# Redesigning a nanobody against an archaeal molybdopterin converting factor subunit

The target was subunit 1 of an archaeal molybdopterin converting factor, and the binder was a 126-residue nanobody. Structures and outcomes alike were computed, not measured.

Target sequence: MVTVKFFASFREKIGKSEIKLSTGGETTVENVIEALEKKIPGLKKLIAEGNAVVALNEEVAAEDAVVKEGDEIAIFPPVSGGCRHD

Starting design: QVQLVESGGGSVQAGGSLRLSCAASGNTSSIKAIGWFRQAPGKEREGVAALRLLLSTKYYADSVKGRFTVSLDNAKNTVYLQMNSLKPEDTALYYCAALSISISPERRVFGGYDYWGQGTQVTVSA

Modelled complex:
């Protein structure tokens, strides 16, 4: 199972704090979001218009980042972070 | 199918700026990324900049980092390449291209583009 968590405005607009899905093996962040679009119509538009940041296991990830069983994906709006980002 | 039309090419002196446009039409919802490529006479075509559309991830060739910027205007289905601090070495035919097949970590950032524009000429004089 891969866990996808939604934060702040994404959680509010989607109405869920998380969803779990099976990927059937290795996949990508983009493929996970495509699969979620089928369950949450409009998710891709919300992500694009909301300037979403996607983290994979707490590291910011691009569309082609590899996702494995047991991984955690977080979707949140851009924020002014603490000192740990460069 | 997807149609791509480049515009904004021209002649400029070194140090100058140009902005290229790539207008997309047709089945644009299938596009995963837009890339800019260039080919100088006698050289192989090379990737210059790419924009992946889902998360707005941007990639640049080392030779253009800090000088070129790719951006998207969603309302116009148009991707721009802002080219600043131009050098004679940037002289080339510039193409935009679209990637409509699945993004893969095994594929190179500039690989797999399946729709291509006709190109627009950029000439940078010393």
């Amino acid at each position: 199972m891969v866990t996808v968590k939604f934060f702040a405005s994404f959680r509010e607009k989607i109405g869920k704090s998380e969803i779990k899905l099976s990927t059937g093996g290795e996949t990508t962040v983009e493929n996970v979001i495509e699969a979620l679009e089928k369950k949450i119509p409009g998710l891709k538009k919300l992500i694009a218009e909301g300037n979403a940041v996607v983290a994979l296991n707490e590291e910011v990830a691009a569309e082609d980042a590899v996702v494995k069983e047991g991984d955690e994906i977080a979707i949140f709006p851009p924020v002014s972070g603490g000192c740990r980002h460069d | 199918q997807v149609q791509l039309v480049e515009s904004g090419g021209g002649s400029v002196q070194a140090g100058g700026s140009l902005r290229l446009s790539c207008a997309a039409s047709g089945n644009t919802s299938s596009i995963k990324a837009i890339g800019w490529f260039r080919q100088a006479p006698g050289k192989e075509r090379e990737g210059v900049a790419a924009l992946r559309l889902l998360l707005s991830t941007k990639y640049y060739a080392d030779s253009v980092k800090g000088r070129f910027t790719v951006s998207l205007d969603n309302a116009k289905n148009t991707v721009y390449l802002q080219m600043n601090s131009l050098k004679p070495e940037d002289t080339a035919l510039y193409y935009c291209a679209a990637l409509s097949i699945s993004i893969s970590p095994e594929r190179r950032v500039f690989g797999g583009y399946d729709y291509w524009g006709q190109g627009t000429q950029v000439t940078v004089s010393a």

Numbering is sequential along each chain, without an antibody scheme. The nanobody sat against a largely acidic surface of helices and loops. From CDR1, K32 formed a salt bridge with target E34 but lay near the like charge of target K44. In CDR2, R52 paired with target D64, L54 rested on target E30, I33, K44 and E63, and L55 and T57 hydrogen-bonded to target E63. From CDR3, I103 lay against target E30 and D64, and P105 against target T28 and V66.

Each trial mutated the best design so far, called the template, and was compared with it.

## Trial 1: K32R/R52K

With K32R/R52K, predicted binding was stronger. R32 bridged both target E30 and E34 and hydrogen-bonded to target N31, a spread that suits arginine's broad guanidinium group. K52 paired with target E30, whereas R52 had paired with target D64. Binder S56 gained a backbone hydrogen bond to target E63, while I103 and P105 lost some packing. The two mutations could not be credited separately, and both entered the template.

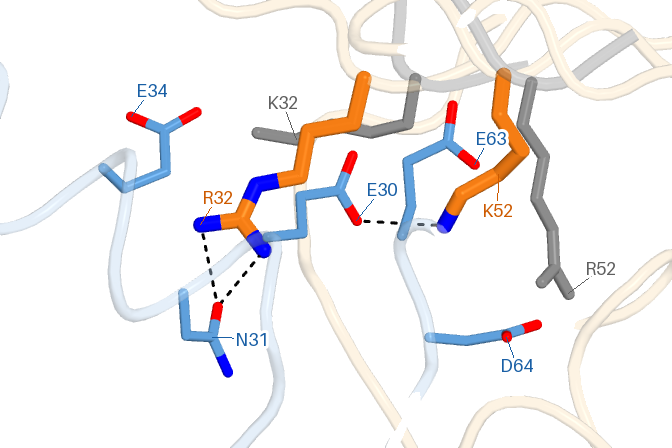
K32R/R52K beside target E30, N31, E34, E63 and D64, with old side chains gray, new ones orange and target residues blue. Here and below, any dashes link polar atoms that lie close in one sampled model; the description keeps to bonds found in a majority of the models.

## Trial 2: R32K

R32K came out far behind in the prediction. R32 had engaged target E30, N31 and E34, but with lysine the complex had no reliable placement. The charge was unchanged, so arginine's reach and multiple hydrogen-bond donors probably mattered. The starting design had docked with K32, however, so the penalty may have depended on having lysine at binder position 52.

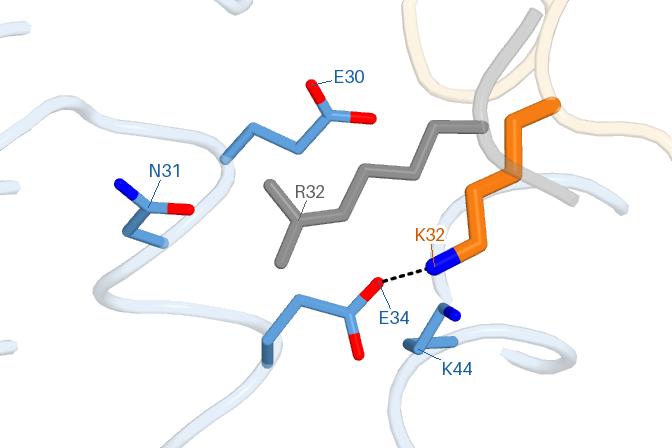
R32K with target E30, N31, E34 and K44.

## Trial 3: T57V

T57V was expected to hurt badly. Threonine in this CDR2 position had hydrogen-bonded to target E63, and the valine variant gave no dependable pose. Valine is nearly the same shape but has a methyl in place of the hydroxyl, which points to the hydrogen bond as the important feature.

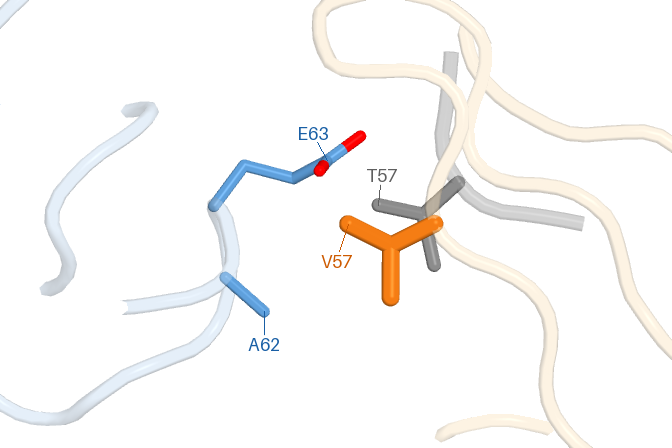
T57V with target A62 and E63.

## Trial 4: K52Y/S102P

K52Y/S102P was superior by the score. Y52 gave up the salt bridge to target E30 and lay against target E63 and D64. In CDR3, P102 only grazed target N31, as serine had. Binder L54 and I103 gained backbone hydrogen bonds to target E63 and T28, respectively, and I103 regained target E30, although R32 lost its hydrogen bond to target N31.

The aromatic ring may have offered a better packing surface, or proline may have stiffened CDR3. Both mutations were carried forward.

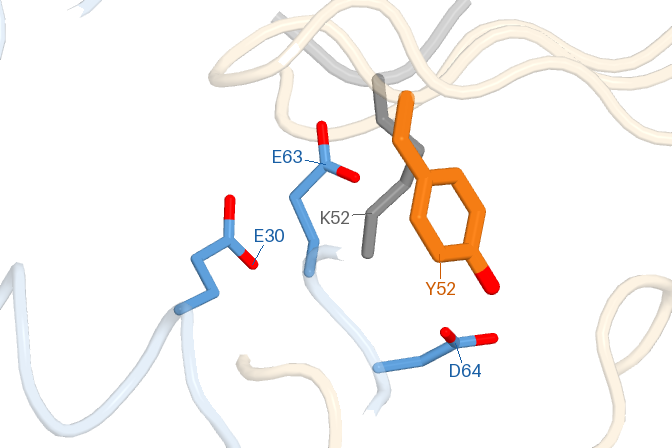
K52Y with target E30, E63 and D64.

## Trial 5: Y52P/L55N

Predicted binding was much weaker with Y52P/L55N, and the nanobody docked differently. Y52 had rested on target E63 and D64, and L55 on target V54 and E63. Now P52 touched target V60, while N55 hydrogen-bonded to the V60 backbone and lay against target A62. Proline could have distorted CDR2, and asparagine is a poor substitute for leucine's nonpolar surface.

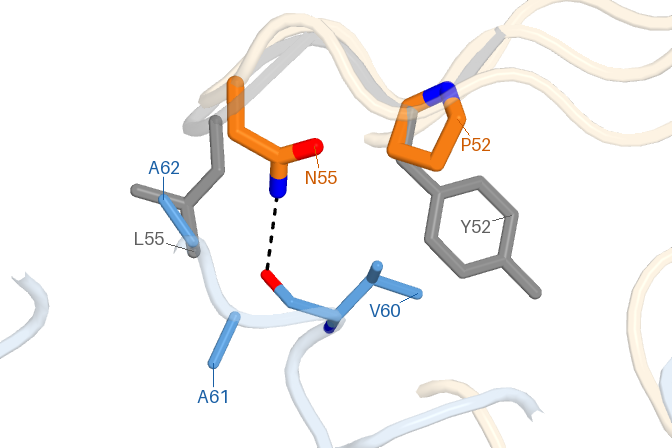
Y52P/L55N near target V60, A61 and A62, with the old binder laid onto the new pose.

## Trial 6: R32L

R32L fell far behind the template in the prediction. Arginine had packed against target E30 and formed a salt bridge with target E34, whereas the leucine variant could not be placed with confidence. Leucine offers these carboxylates neither charge nor hydrogen bonds. Together with trial 2, this suggested a need for arginine in particular.

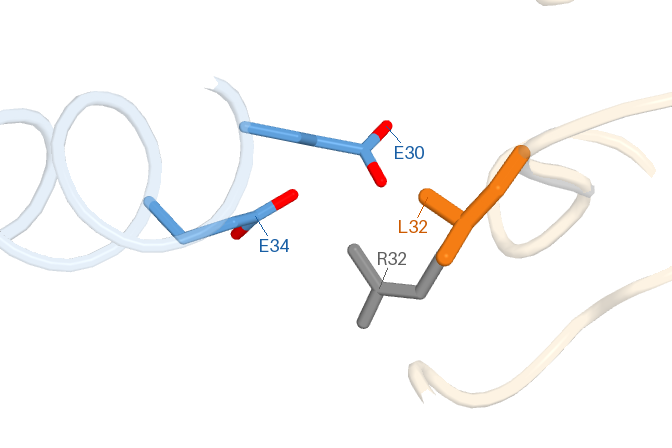
R32L near target E30 and E34, with the variant laid onto the earlier design's pose.

## Trial 7: Y52H/L55F

Y52H/L55F was far inferior by the score. The template's Y52 had covered target E63 and D64, and its L55 had met target V54 and E63, but no trustworthy pose emerged for the variant. Histidine shortens one side chain while phenylalanine enlarges the other, and either could have upset the fit of CDR2.

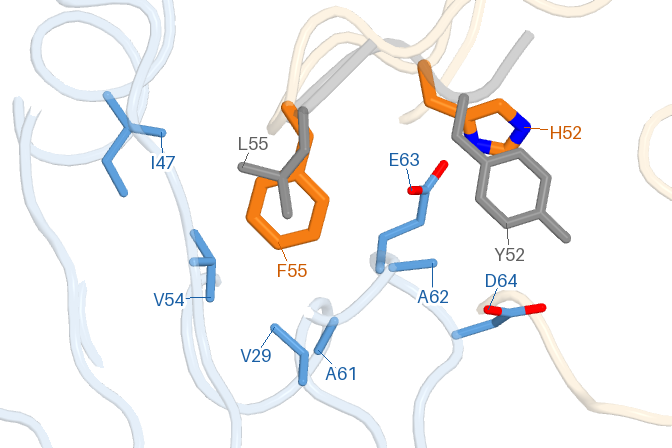
Y52H/L55F with target V29, I47, V54, A61, A62, E63 and D64.

## Trial 8: L55Q/P105N

L55Q/P105N was expected to hurt considerably. Besides L55's contacts with target V54 and E63, the template had P105 lying along target E26, T27, T28 and V66. The variant lacked a well-defined binding mode. Both mutations put polar amides where nonpolar side chains had packed, and losing proline may also have loosened CDR3.

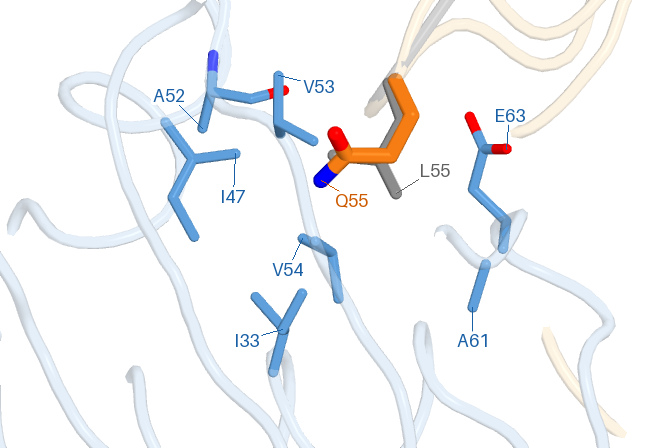
L55Q near target I33, I47, A52, V53, V54, A61 and E63, with the variant laid onto the earlier design's pose.

## Trial 9: R32N/T57E

For R32N/T57E, predicted binding was far weaker, and the docking was uncertain. Short, neutral asparagine could not reproduce R32's salt bridge to target E34. T57 had touched target A62 and hydrogen-bonded to target E63, so glutamate there would probably face a like charge. Either mutation might have been enough.

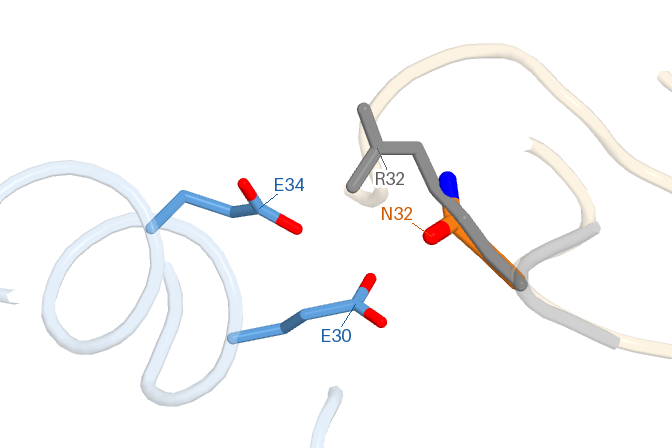
R32N near target E30 and E34, with the variant laid onto the earlier design's pose.

## Trial 10: L53H

L53H came out behind in the prediction. Both leucine and histidine at this CDR2 position only brushed target E63, so the contacts did not explain the loss. An effect on the loop's own shape was possible.

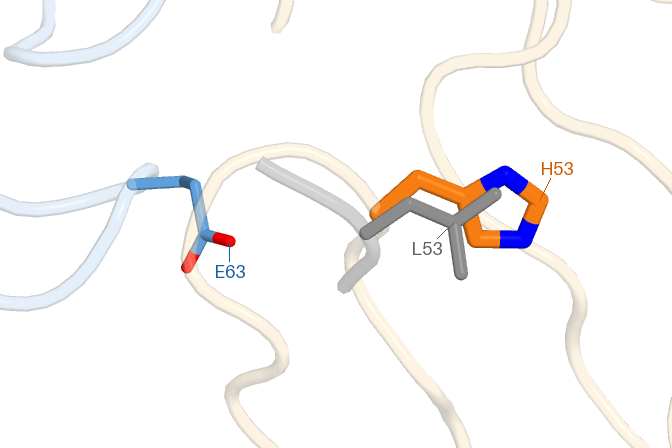
L53H with target E63.

## Trial 11: L55F

L55F on its own was inferior by the score. Phenylalanine kept leucine's contacts with target V54 and E63, including the backbone hydrogen bond, and also reached target V29, I33, I47 and A62. Its binder neighbor L54, however, lost contact with target E30. The ring suited this hydrophobic patch chemically, but its bulk may have nudged the loop. The loss was milder than in trial 7, suggesting that Y52H had contributed there.

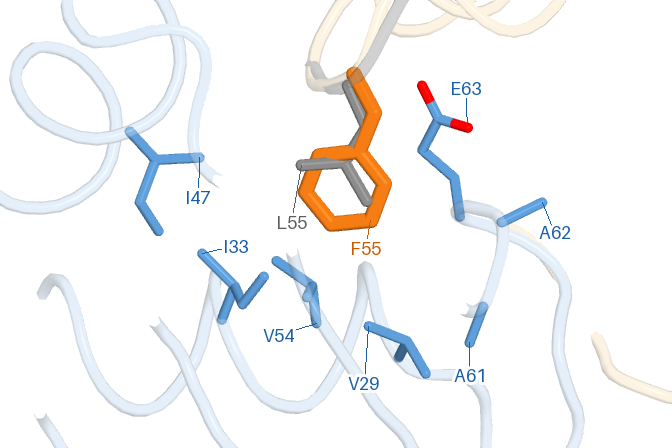
L55F with target V29, I33, I47, V54, A61, A62 and E63.

## Trial 12: Y52T/L54M

Y52T/L54M left predicted binding much weaker, with no convincing pose. L54 had nestled among target E30, I33, K44, I47 and E63, with a backbone hydrogen bond to E63. Flexible methionine may have filled that space less well, and threonine has little of the surface that Y52 had laid against target E63 and D64. Their effects could not be separated.

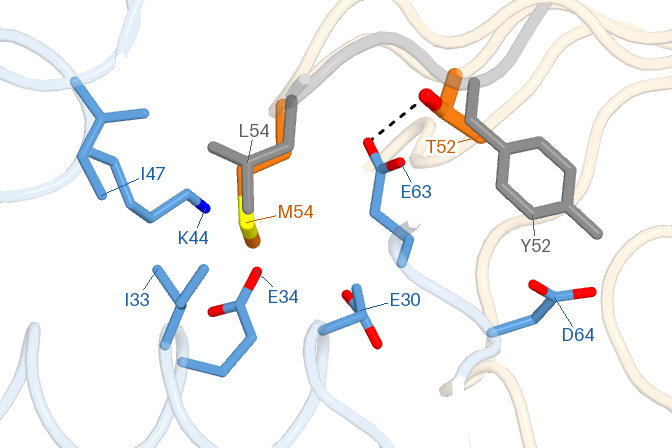
Y52T/L54M with target E30, I33, E34, K44, I47, E63 and D64.

## Trial 13: Y52R/I103K

Y52R/I103K trailed by a wide margin in the prediction. R52 formed a salt bridge with target E30 and still touched target E63, and R32 recovered its hydrogen bond to target N31. But K103 made no lasting contact, whereas isoleucine had packed on target E30 and D64 and made backbone hydrogen bonds to target T28 and N31.

Binder L54 also lost its hydrogen bond to target E63, and T57 and P105 lost some packing. Extra positive charge apparently could not make up for a poorer fit, even on this acidic surface.

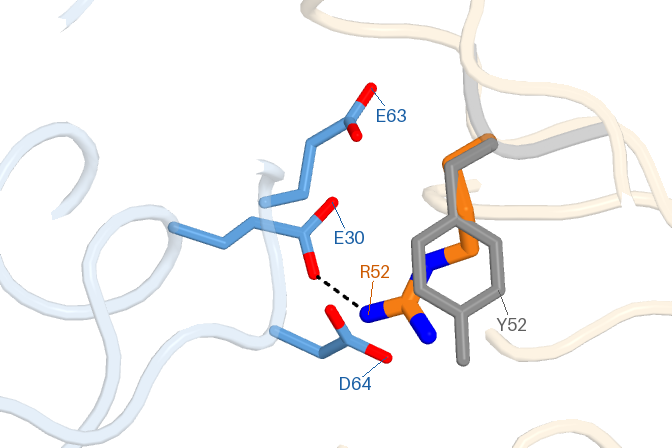
Y52R with target E30, E63 and D64.

## Trial 14: L55R/Y59R

L55R/Y59R was expected to hurt severely, and no reliable complex emerged. Arginine at binder position 55 would bring a charge toward the hydrophobic patch around target V54, where leucine had packed. The other mutation removed the tyrosine that had hydrogen-bonded to target D64. Either could have caused the loss.

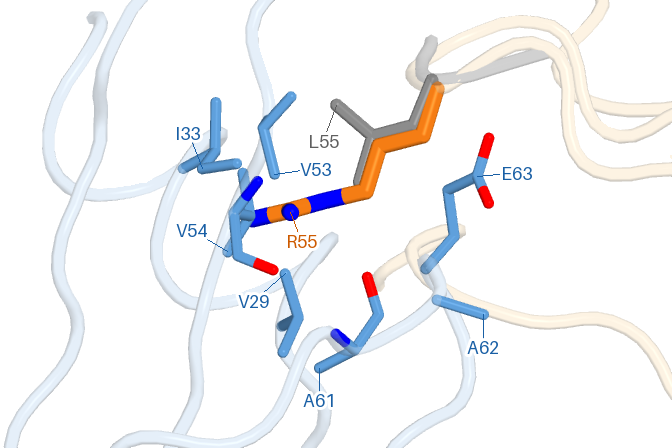
L55R near target V29, I33, V53, V54, A61, A62 and E63, with the variant laid onto the earlier design's pose.

## Trial 15: G111D

G111D came out ahead in the prediction and joined the template. Neither glycine nor aspartate at this CDR3 position made steady contact with the target, so the contacts offered no explanation. Replacing a flexible glycine may have helped organize the loop.

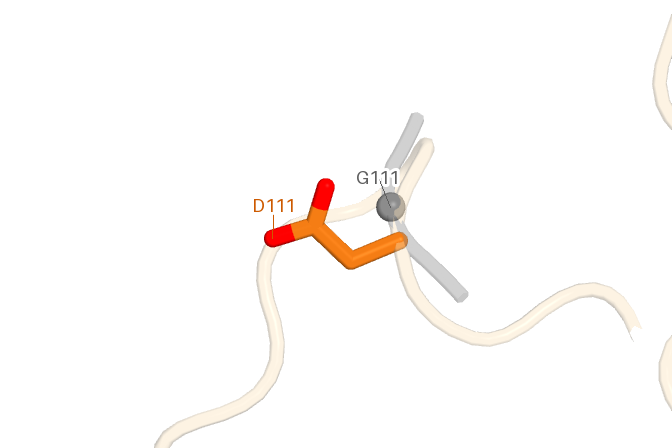
G111D, with no target residue close enough to be drawn.

## Trial 16: E106G/Y113M

Predicted binding was weaker with E106G/Y113M. Neither original CDR3 residue had steadily touched the target. G106 just grazed target V66, M113 stayed clear, and binder Y59 lost its packing against target D64. The effect was probably indirect, perhaps through poorer support for CDR3.

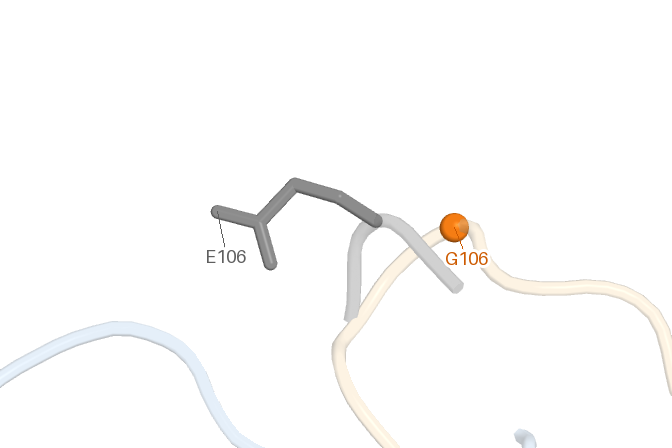
E106G, with no target residue close enough to be drawn.

## The best design and what the target wants

The best design came from trial 15 and carried K32R/R52Y/S102P/G111D relative to the start. Its predicted binding was much stronger than the starting design's, and its interface was modelled with confidence.

Final design: QVQLVESGGGSVQAGGSLRLSCAASGNTSSIRAIGWFRQAPGKEREGVAALYLLLSTKYYADSVKGRFTVSLDNAKNTVYLQMNSLKPEDTALYYCAALSIPISPERRVFDGYDYWGQGTQVTVSA

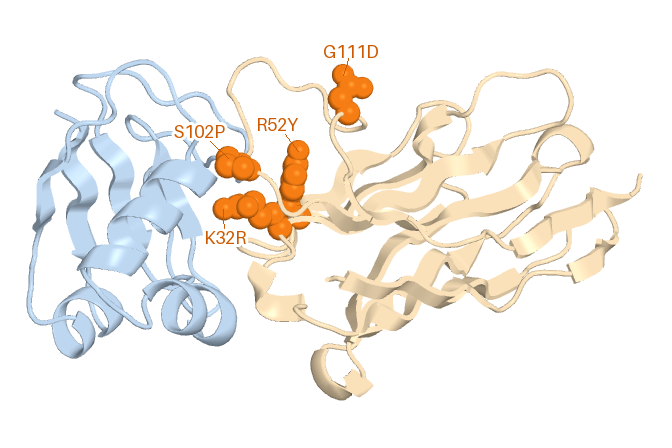
The whole final complex, with the target pale blue, the binder pale orange and side chains that differ from the start as orange spheres.

The predictions favored arginine at binder position 32, bridging target E30 and E34. Target E63 was the hub for CDR2, making backbone hydrogen bonds with binder L54, L55 and S56 and a hydrogen bond with T57, where the hydroxyl appeared essential. Binder Y52 and Y59 both packed against and hydrogen-bonded to target D64.

Nonpolar packing completed the modelled interface. Binder L54 met target I33 and I47, and L55 met target V54, where leucine was preferred to the larger phenylalanine. In CDR3, I103 lay on target E30 and D64, and P105 on target E26 to T28 and V66. Positions 52, 54, 59, 102, 103 and 105 of the binder were only mutated in pairs, so their individual preferences remained less certain.

The predictions argued against replacing binder R32, T57 or L53, and against polar or charged residues at positions 55, 103 and 105, though that last evidence came from double mutants. They favored well-placed charge over simply adding more, and suggested that residues outside the interface, such as binder D111, can matter too.